Minibinder edits against a cupin type-2 domain-containing protein

The target is a cupin type-2 domain-containing protein from Gemmatimonadaceae.

Target sequence: MFVTPLVAGPDSGTDASIRRFRTRVRVRGDASGNAASVLEHALAPGCVAMPVHRHDACEVLHVLEGALWLWLDGAEQRLAAGSSVVIPPGARHTFWVDVDAPAPARVLAVVAPGGMERYYEDVAAHVPRDAGRGPDMDGVLAACARHGVEPDMMSLYDLIARHGLSLA

Starting binder sequence: MDPIEIVEKMKEVTNGNPDDELEAGTLFLDLVEVGAEGYDNLSPEEKKEYDKIYEELMKLLEEFEKR

The predicted pose of the binder on its target:
């Protein structure tokens, strides 16, 4: 596959946000010849990204602004701006921003091989934009299955309860 | 969020009668989302009821997980 050079400005990309878990697709998988996808997330204080989940793609997170809490294989750790983490294939993970954080976090996710943006887009289609409405859970789980993402839904409810988090 | 909207969601959740983890999880997430936007605007009595519903749903979710 031939890959043409791409330069994307800071305001470029498409939206794949799931309400207040904001996601912008900076580089699509097919733009890089399926080498990687580049996503940028923004999370408000108290926002959890998603349930603990795993997938075959390797994911590298880099914190651009704020601080991010990471759950990785049972360990919770705080990542300050400038931190990077490698989430190996199959590792269980999720992340959130503390309810008491003074500012949102922005984080860059590089996922290899590419294509994870399609998972985000698919899930977003099943989560209503209106506050006070939860996700279409059947649709979300079907999207996870289509994209090889294995969620632990109970972990989401537990993290919400333990840390006072929300998807909003 | 208007406290009236939160209380209406609380009633919907209480009357949901979920049959499995997925249904209970959907109701729980609905409750959490309205709470995130408007819990602070509730009266003390409304907050107590919200917390009760919240804890009951979490207990129910744990029970469904064990099945």
């Amino acid at each position: 596959m031939f890959v043409t050079p791409l330069v994307a400005g800071p305001d470029s990309g498409t939206d794949a946000s799931i309400r207040r878990f904001r996601t912008r697709v900076r580089v699509r998988g097919d733009a890089s010849g399926n080498a990687a996808s580049v996503l940028e997330h923004a999370l408000a204080p108290g926002c959890v990204a998603m349930p603990v989940h795993r997938h075959d793609a390797c994911e590298v997170l880099h914190v651009l602004e704020g601080a991010l809490w990471l759950w990785l294989d049972g360990a919770e750790q705080r990542l300050a701006a400038g931190s990077s983490v490698v989430i190996p294939p199959g590792a269980r993970h999720t992340f959130w921003v503390d309810v008491d954080a003074p500012a949102p976090a922005r984080v860059l996710a590089v996922v290899a091989p590419g294509g994870m943006e399609r998972y985000y887009e698919d899930v977003a289609a099943h989560v209503p934009r209106d506050a006070g409405r939860g996700p279409d859970m059947d649709g979300v789980l079907a999207a996870c299955a289509r994209h090889g993402v294995e969620p632990d839904m109970m972990s989401l409810y537990d993290l919400i309860a333990r840390h006072g988090l929300s998807l909003a | 969020m208007d406290p009236i909207e939160i209380v209406e969601k609380m009633k919907e959740v209480t009357n949901g009668n979920p049959d499995d983890e997925l249904e209970a999880g959907t109701l729980f997430l609905d409750l959490v989302e309205v709470g995130a936007e408007g819990y602070d605007n509730l009266s003390p009595e409304e907050k107590k009821e919200y917390d009760k519903i919240y804890e009951e749903l979490m207990k129910l979710l744990e029970e469904f997980e064990k099945r």

Every structure and every effect on binding described here comes from computational prediction, and none has been measured.

The first mutant is D30Q. In the starting design, which serves as the parent sequence, Asp30 on the binder's second helix hydrogen bonds to the backbone of target Gly134. The mutant ranks far lower and has no reliable predicted placement on the target. Glutamine is longer than aspartate and uncharged, so it may be unable to reproduce that backbone bond.

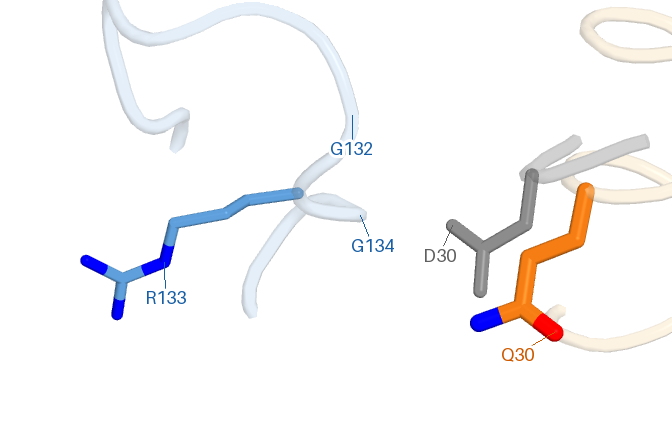
D30Q beside target Gly132, Arg133 and Gly134, with the old side chain in gray, the new one in orange and target residues in blue. Dashes in these pictures mark polar contacts in a single prediction; only those that persist from model to model count as bonds in the text.

L29F changes the neighboring binder residue, Leu29, which rests against target Leu156, Tyr157 and Leu167. The edit is predicted to diminish binding sharply, and the bound arrangement becomes uncertain. Both side chains are hydrophobic, so shape is the likely problem: a rigid ring may not fit where a branched leucine does.

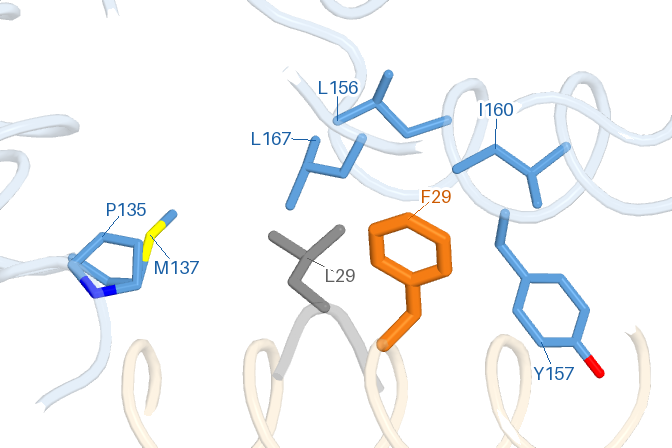
L29F among target Met137, Leu156, Tyr157 and Leu167.

G25M adds a side chain at binder Gly25, a second-helix residue that only grazes target Tyr157. This mutant is far inferior by the score, with no dependable model of the complex. The absence of a side chain here may be what lets the helix lie close to the target.

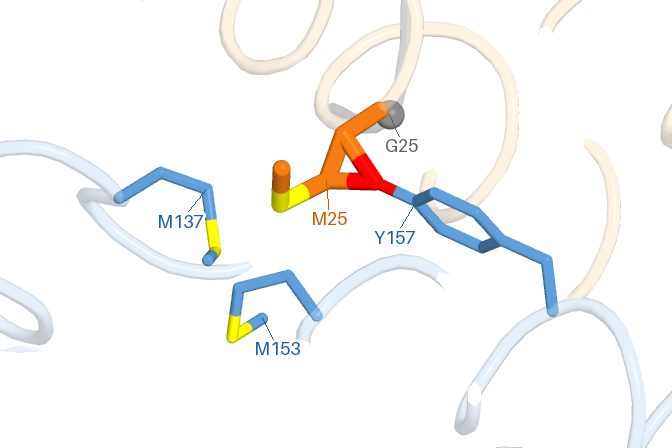
G25M near target Met137, Met153 and Tyr157.

In V32M, methionine replaces binder Val32, which touches target Ile160 and Ser166 from the second helix. The mutant ranks much lower than the parent sequence, and its contacts cannot be assigned with confidence. A plausible reading is that the site suits a compact group and handles a longer one poorly.

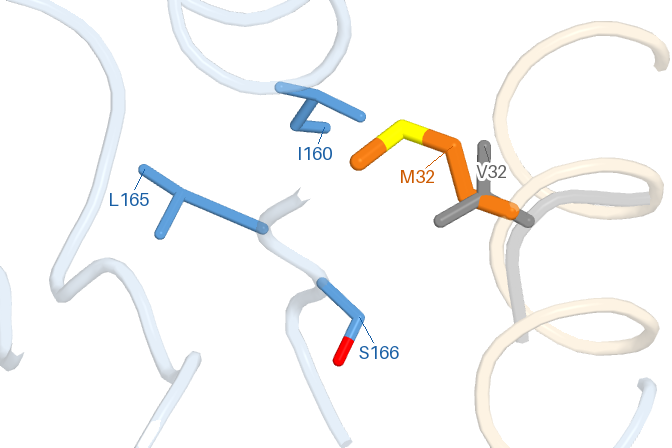
V32M laid onto the pose of the parent sequence, with target Ile160, Leu165 and Ser166.

L22H edits binder Leu22, which sits earlier in the same helix and leans on target Met137. The edit is predicted to boost binding. His22 keeps the Met137 contact and adds a hydrogen bond to target Asp138, while binder Leu29 now reaches Met137 too. Histidine probably suits this spot because its ring offers both a surface for the methionine and a hydrogen bond donor for the adjacent carboxylate. L22H becomes part of the parent sequence.

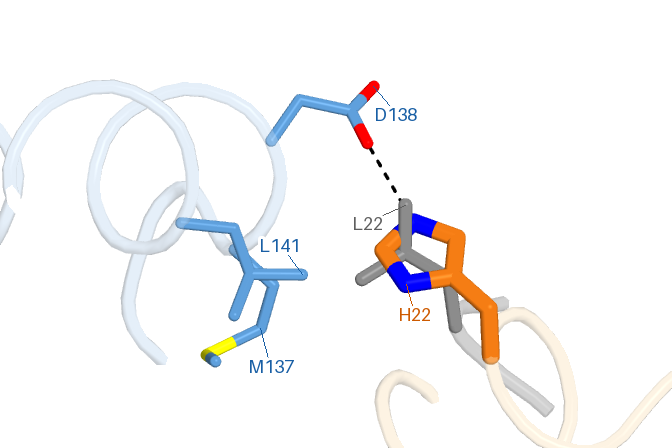
L22H with target Met137, Asp138 and Leu141.

M58Q lies on the binder's third helix, where Met58 contacts target Tyr157 and Ala161. It ranks far below the parent sequence, and the prediction settles on no trustworthy binding mode. Glutamine is close to methionine in size, which suggests that the cost comes from putting a polar amide into a largely nonpolar contact.

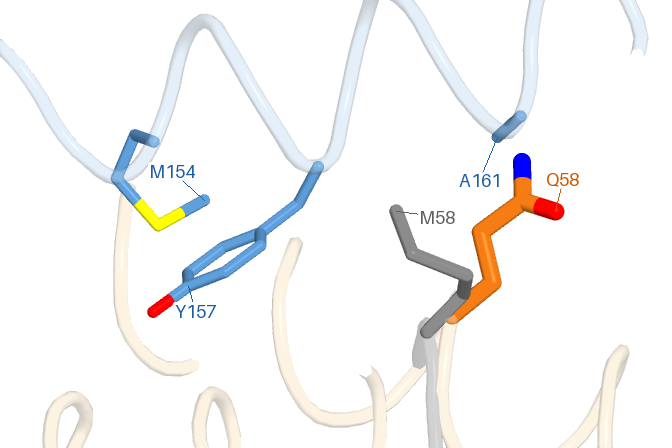
M58Q next to target Met154, Tyr157 and Ala161.

G25F returns to binder Gly25 and its glancing contact with target Tyr157, this time with an aromatic ring. Predicted binding is greatly diminished, and the binder's placement is unreliable. A flexible methionine and a rigid phenylalanine fare alike here, which points to a lack of room for a large side chain.

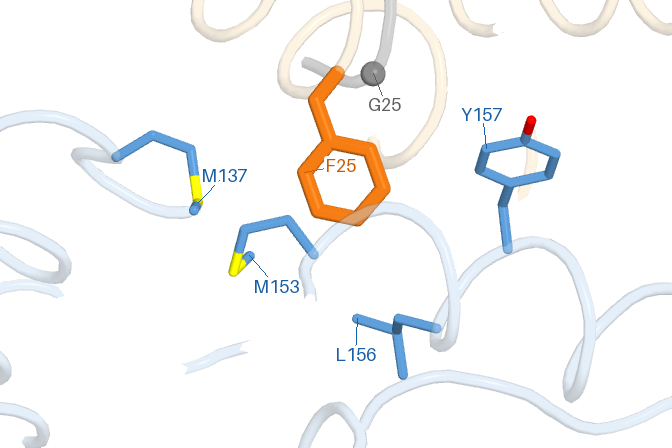
G25F among target Met137, Met153, Leu156 and Tyr157.

M1R swaps the binder's N-terminal Met1, which touches target Ala131, for arginine. The mutant is inferior by the score. Arg1 still touches Ala131 and also hydrogen bonds to its backbone, but binder Leu29 loses target Met137, and binder Glu33 loses both its packing against target Leu167 and its hydrogen bond to that residue's backbone. The new bond at the chain end apparently does not repay the losses along the second helix.

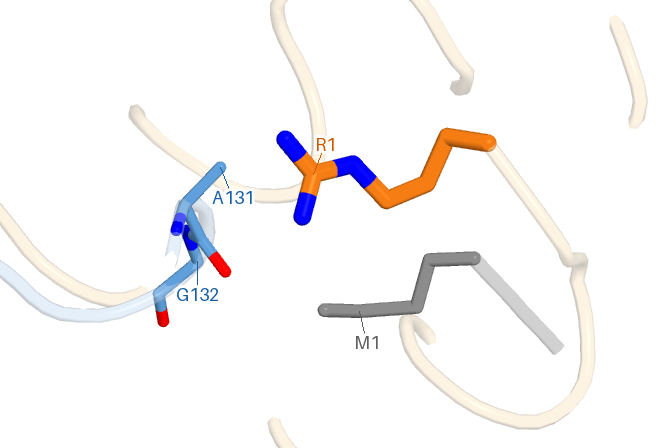
M1R beside target Ala131 and Gly132.

A36L enlarges binder Ala36, a loop residue just past the second helix that brushes target Ser166. The result ranks far lower and yields no credible bound structure. Leucine may crowd the target or disturb the binder's loop, but so faint an original contact does little to explain the drop.

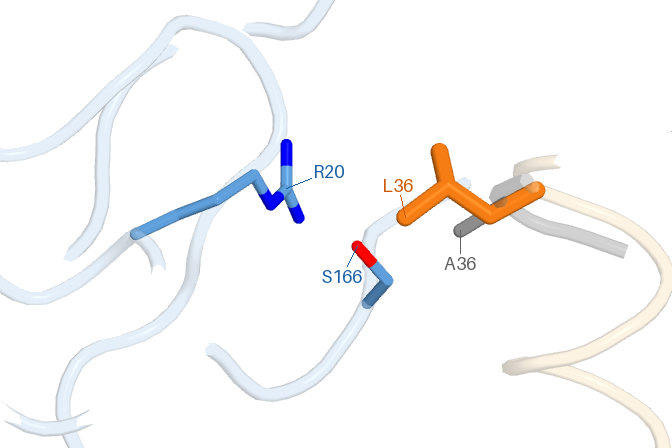
A36L near target Arg20 and Ser166.

F28Y adds a hydroxyl to binder Phe28, whose ring extends from the second helix to target Tyr157 and Ile160. By the score this mutant is much inferior, and its position on the target is left in doubt. The hydroxyl may clash, or it may be buried without a hydrogen bond partner to make up for the water it sheds.

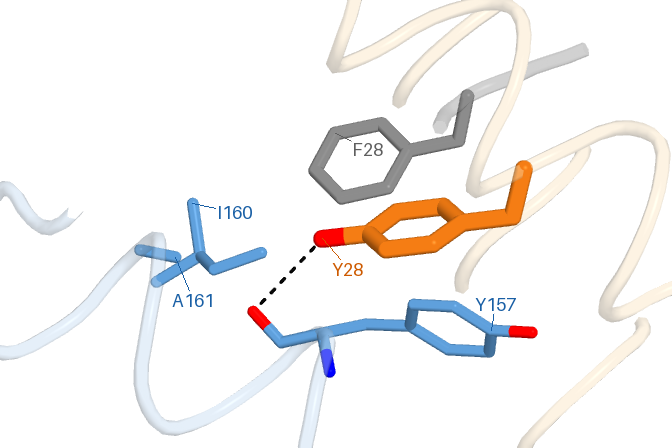
F28Y with target Tyr157, Ile160 and Ala161.

P3D replaces binder Pro3, at the start of the first helix, which has no consistent contact with the target. The mutant ranks higher, and the binder shifts on the target. Binder Asp3 and Ile4 now touch target Ala161, and binder Val7 meets target Tyr157 and Asp158. In exchange, binder Leu29 leaves target Pro135, binder Val32 leaves target Ser166, and binder Glu33 gives up its hydrogen bond to the backbone of target Leu167. The gain probably comes from bringing the first helix into the interface, although the contacts do not show why aspartate prompts the move. The parent sequence now carries L22H+P3D.

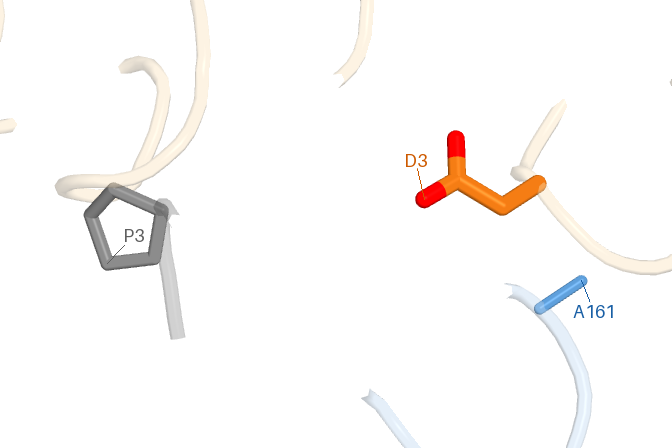
P3D near target Ala161, with the earlier binder laid onto the new pose.

V32K puts lysine at binder Val32, whose partner in the shifted pose is target Ile160. The edit is predicted to diminish binding severely, and no well-defined complex emerges. Lysine is long, like the methionine tried earlier, and it also brings a charge toward a hydrophobic side chain. Either feature could contribute.

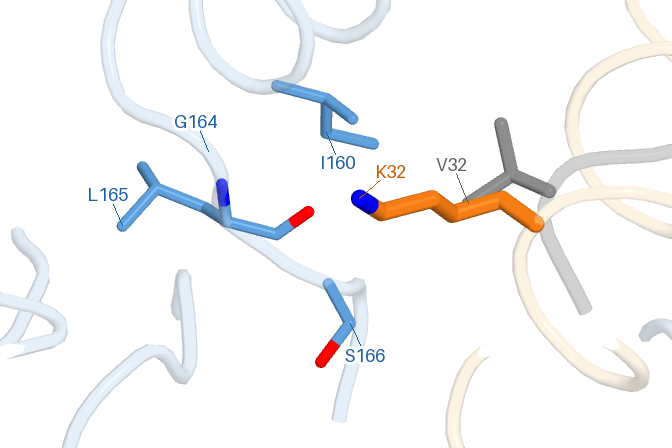
V32K with target Ile160, Gly164, Leu165 and Ser166.

F28L trades binder Phe28, still set against target Tyr157 and Ile160, for a smaller aliphatic residue. The mutant falls far lower in rank, with a pose too uncertain to interpret. Since neither tyrosine nor leucine substitutes for it, the position seems to need both the breadth of the phenyl ring and its nonpolar tip.

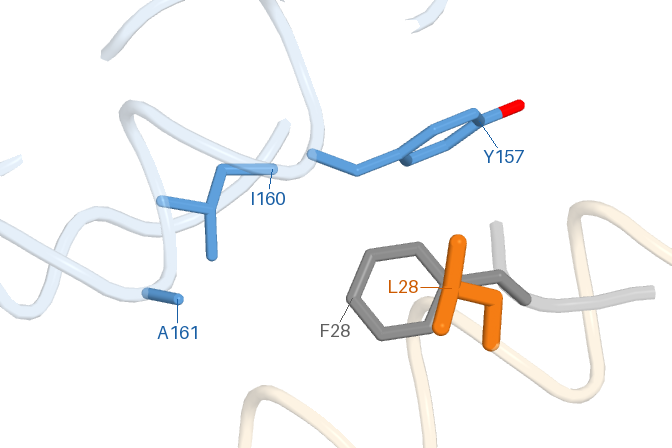
F28L beside target Tyr157, Ile160 and Ala161.

T14F alters binder Thr14, a first-helix residue in marginal contact with target Met154. It proves far inferior by the score. Phe14 finds no lasting partner on the target, and the binder moves. Binder Met1 and Glu33 pick up target Gly132, and binder Val32 regains target Ser166, but binder Asp3 and Ile4 lose target Ala161 and binder Val7 loses target Tyr157. Undoing much of the first-helix packing that came with P3D is the likely cost.

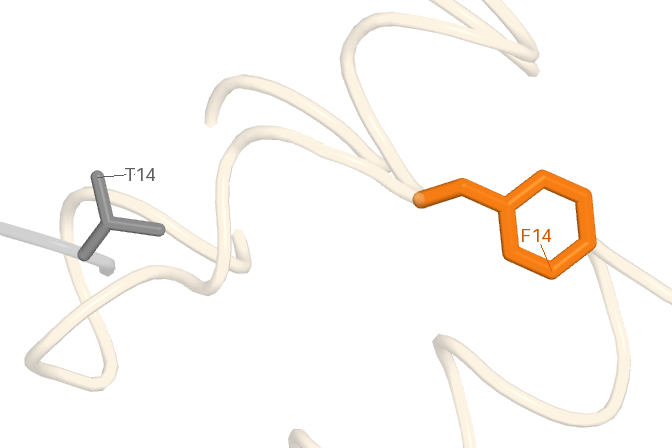
T14F with the earlier binder laid onto the new pose and no target residue near enough to draw.

V32F places a ring at binder Val32, next to target Ile160. The mutant ranks much lower. Phe32 touches target Ile160, Leu165 and Ser166, yet binder Val7 loses target Ala161, and binder Asp30 loses its packing and salt bridge with target Arg133. All three replacements for Val32 are larger than valine, so extra bulk here may push other parts of the binder out of place, even when local contacts increase.

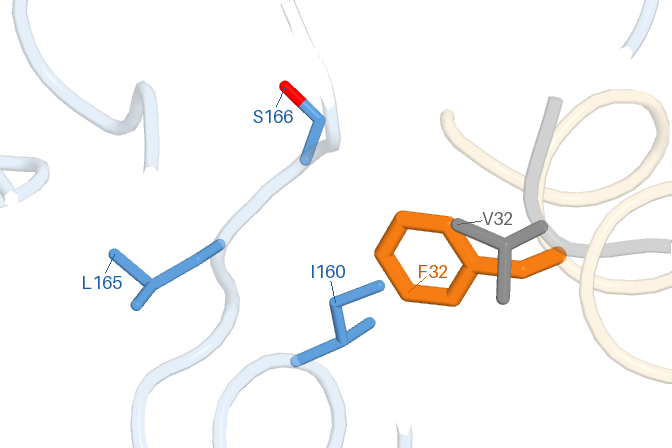
V32F with target Ile160, Leu165 and Ser166.

V7H concerns binder Val7, which lies on the first helix against target Tyr157, Asp158 and Ala161. The edit is predicted to diminish binding greatly. His7 keeps those partners, reaches target Met154 and hydrogen bonds to Asp158, and binder Val32 and Glu33 recover contacts with target Ser166 and Leu167, respectively. Binder Glu8 also ends its like-charge approach to Asp158, but binder Lys11 loses its packing and salt bridge with that residue. The lost salt bridge or the bulk of the ring may outweigh the gains, though the contacts leave the size of the drop unexplained.

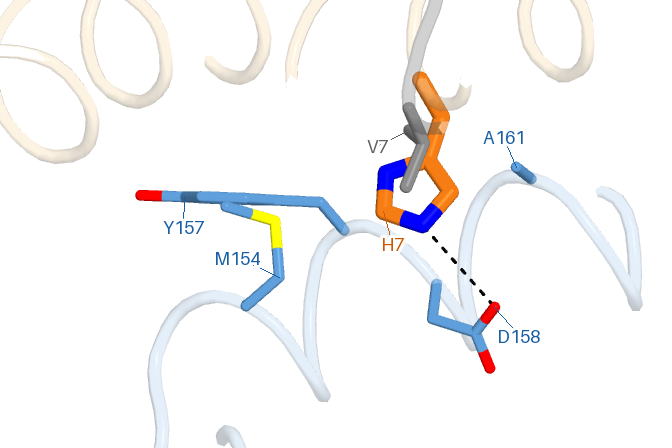
V7H among target Met154, Tyr157, Asp158 and Ala161.

V7I adds a single carbon to the same binder valine, between target Tyr157, Asp158 and Ala161. This mutant ranks lower than the parent sequence. Ile7 holds on to Tyr157 and Asp158 but no longer touches Ala161. Together with the steeper drop for histidine, this suggests a close fit that favors the size of valine.

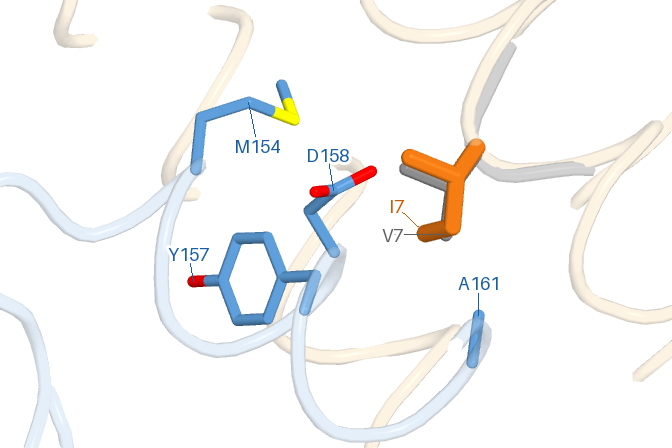
V7I among target Met154, Tyr157, Asp158 and Ala161.

E33W replaces binder Glu33, near the end of the second helix, which forms a salt bridge with target Arg19 and lies against target Arg133 and Gly134. The mutant is superior by the score. Trp33 spreads across target Ile18, Arg19, Val127, Arg133, Gly134, Pro135 and Leu167, and it makes a backbone hydrogen bond with Arg19. Binder Thr26 gains target Met137 and binder Val32 regains target Ser166, while binder Lys52 comes near the like-charged target Arg133. Binder Lys11 and His22 lose packing against target Asp158 but keep their polar bonds to it, and His22 also leaves target Leu141. The broad indole probably fills a partly hydrophobic space among the target's loops, which appears to be worth more than the salt bridge. The edit is kept.

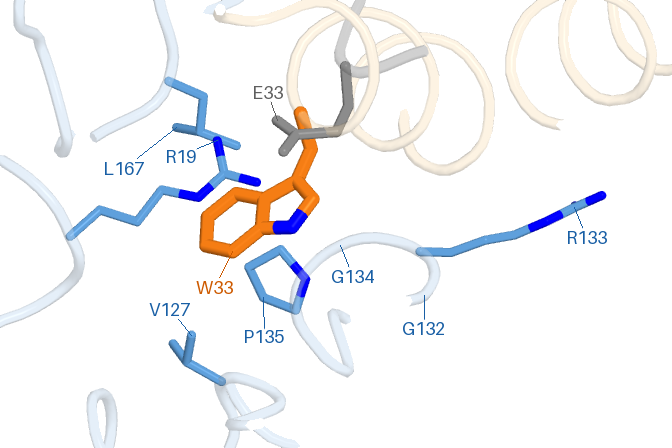
E33W among target Arg19, Val127, Arg133, Gly134, Pro135 and Leu167.

The best design overall is P3D+L22H+E33W. It ranks far higher than the starting design, and its interface is predicted with confidence.

Final binder sequence: MDDIEIVEKMKEVTNGNPDDEHEAGTLFLDLVWVGAEGYDNLSPEEKKEYDKIYEELMKLLEEFEKR

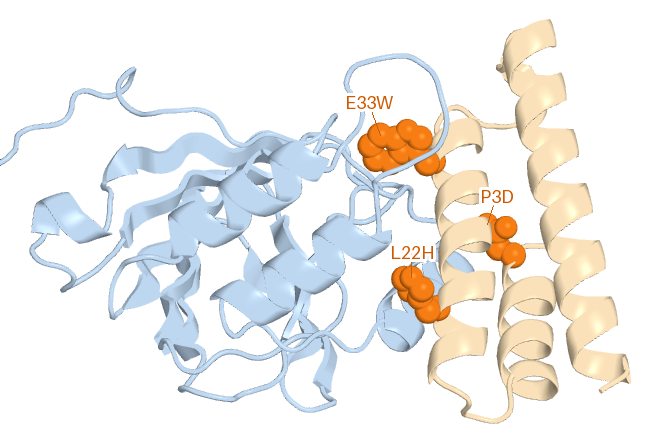
The whole final complex, with the target in pale blue, the binder in pale orange and the side chains changed by P3D+L22H+E33W as orange spheres.

The predictions favor a binder that covers the target helix around Tyr157, Ile160 and Ala161 with closely fitted nonpolar side chains. On the binder's second helix, that means phenylalanine at 28, leucine at 29 and a compact valine at 32, with glycine preferred to a large residue at 25. The first helix contributes Ile4, Val7 and Met10, in a pose that appears with aspartate at 3. Methionine is preferred to glutamine at binder position 58 in the earlier pose, although it is not among the final contacts.

Around this core, the predictions favor a large aromatic residue at binder position 33, among the target loops that carry Ile18, Val127, Pro135 and Leu167. Binder position 22 does better with histidine, which can both rest on target Met137 and hydrogen bond to target Asp138. Aspartate is favored at binder position 30 for the backbone of target Gly134. The final model also pairs binder Lys11 with target Asp158, and binder Glu49 and Glu56 with target Arg133, though no mutant tests those binder residues directly.

The predictions disfavor added bulk at binder positions 7, 14, 25, 29, 32 and 36, a hydroxyl or a smaller side chain at 28, glutamine at 30 and arginine at 1. Several mutants gain contacts at the edited residue and still rank lower while losing others elsewhere, so an edit is best judged across the whole modelled interface.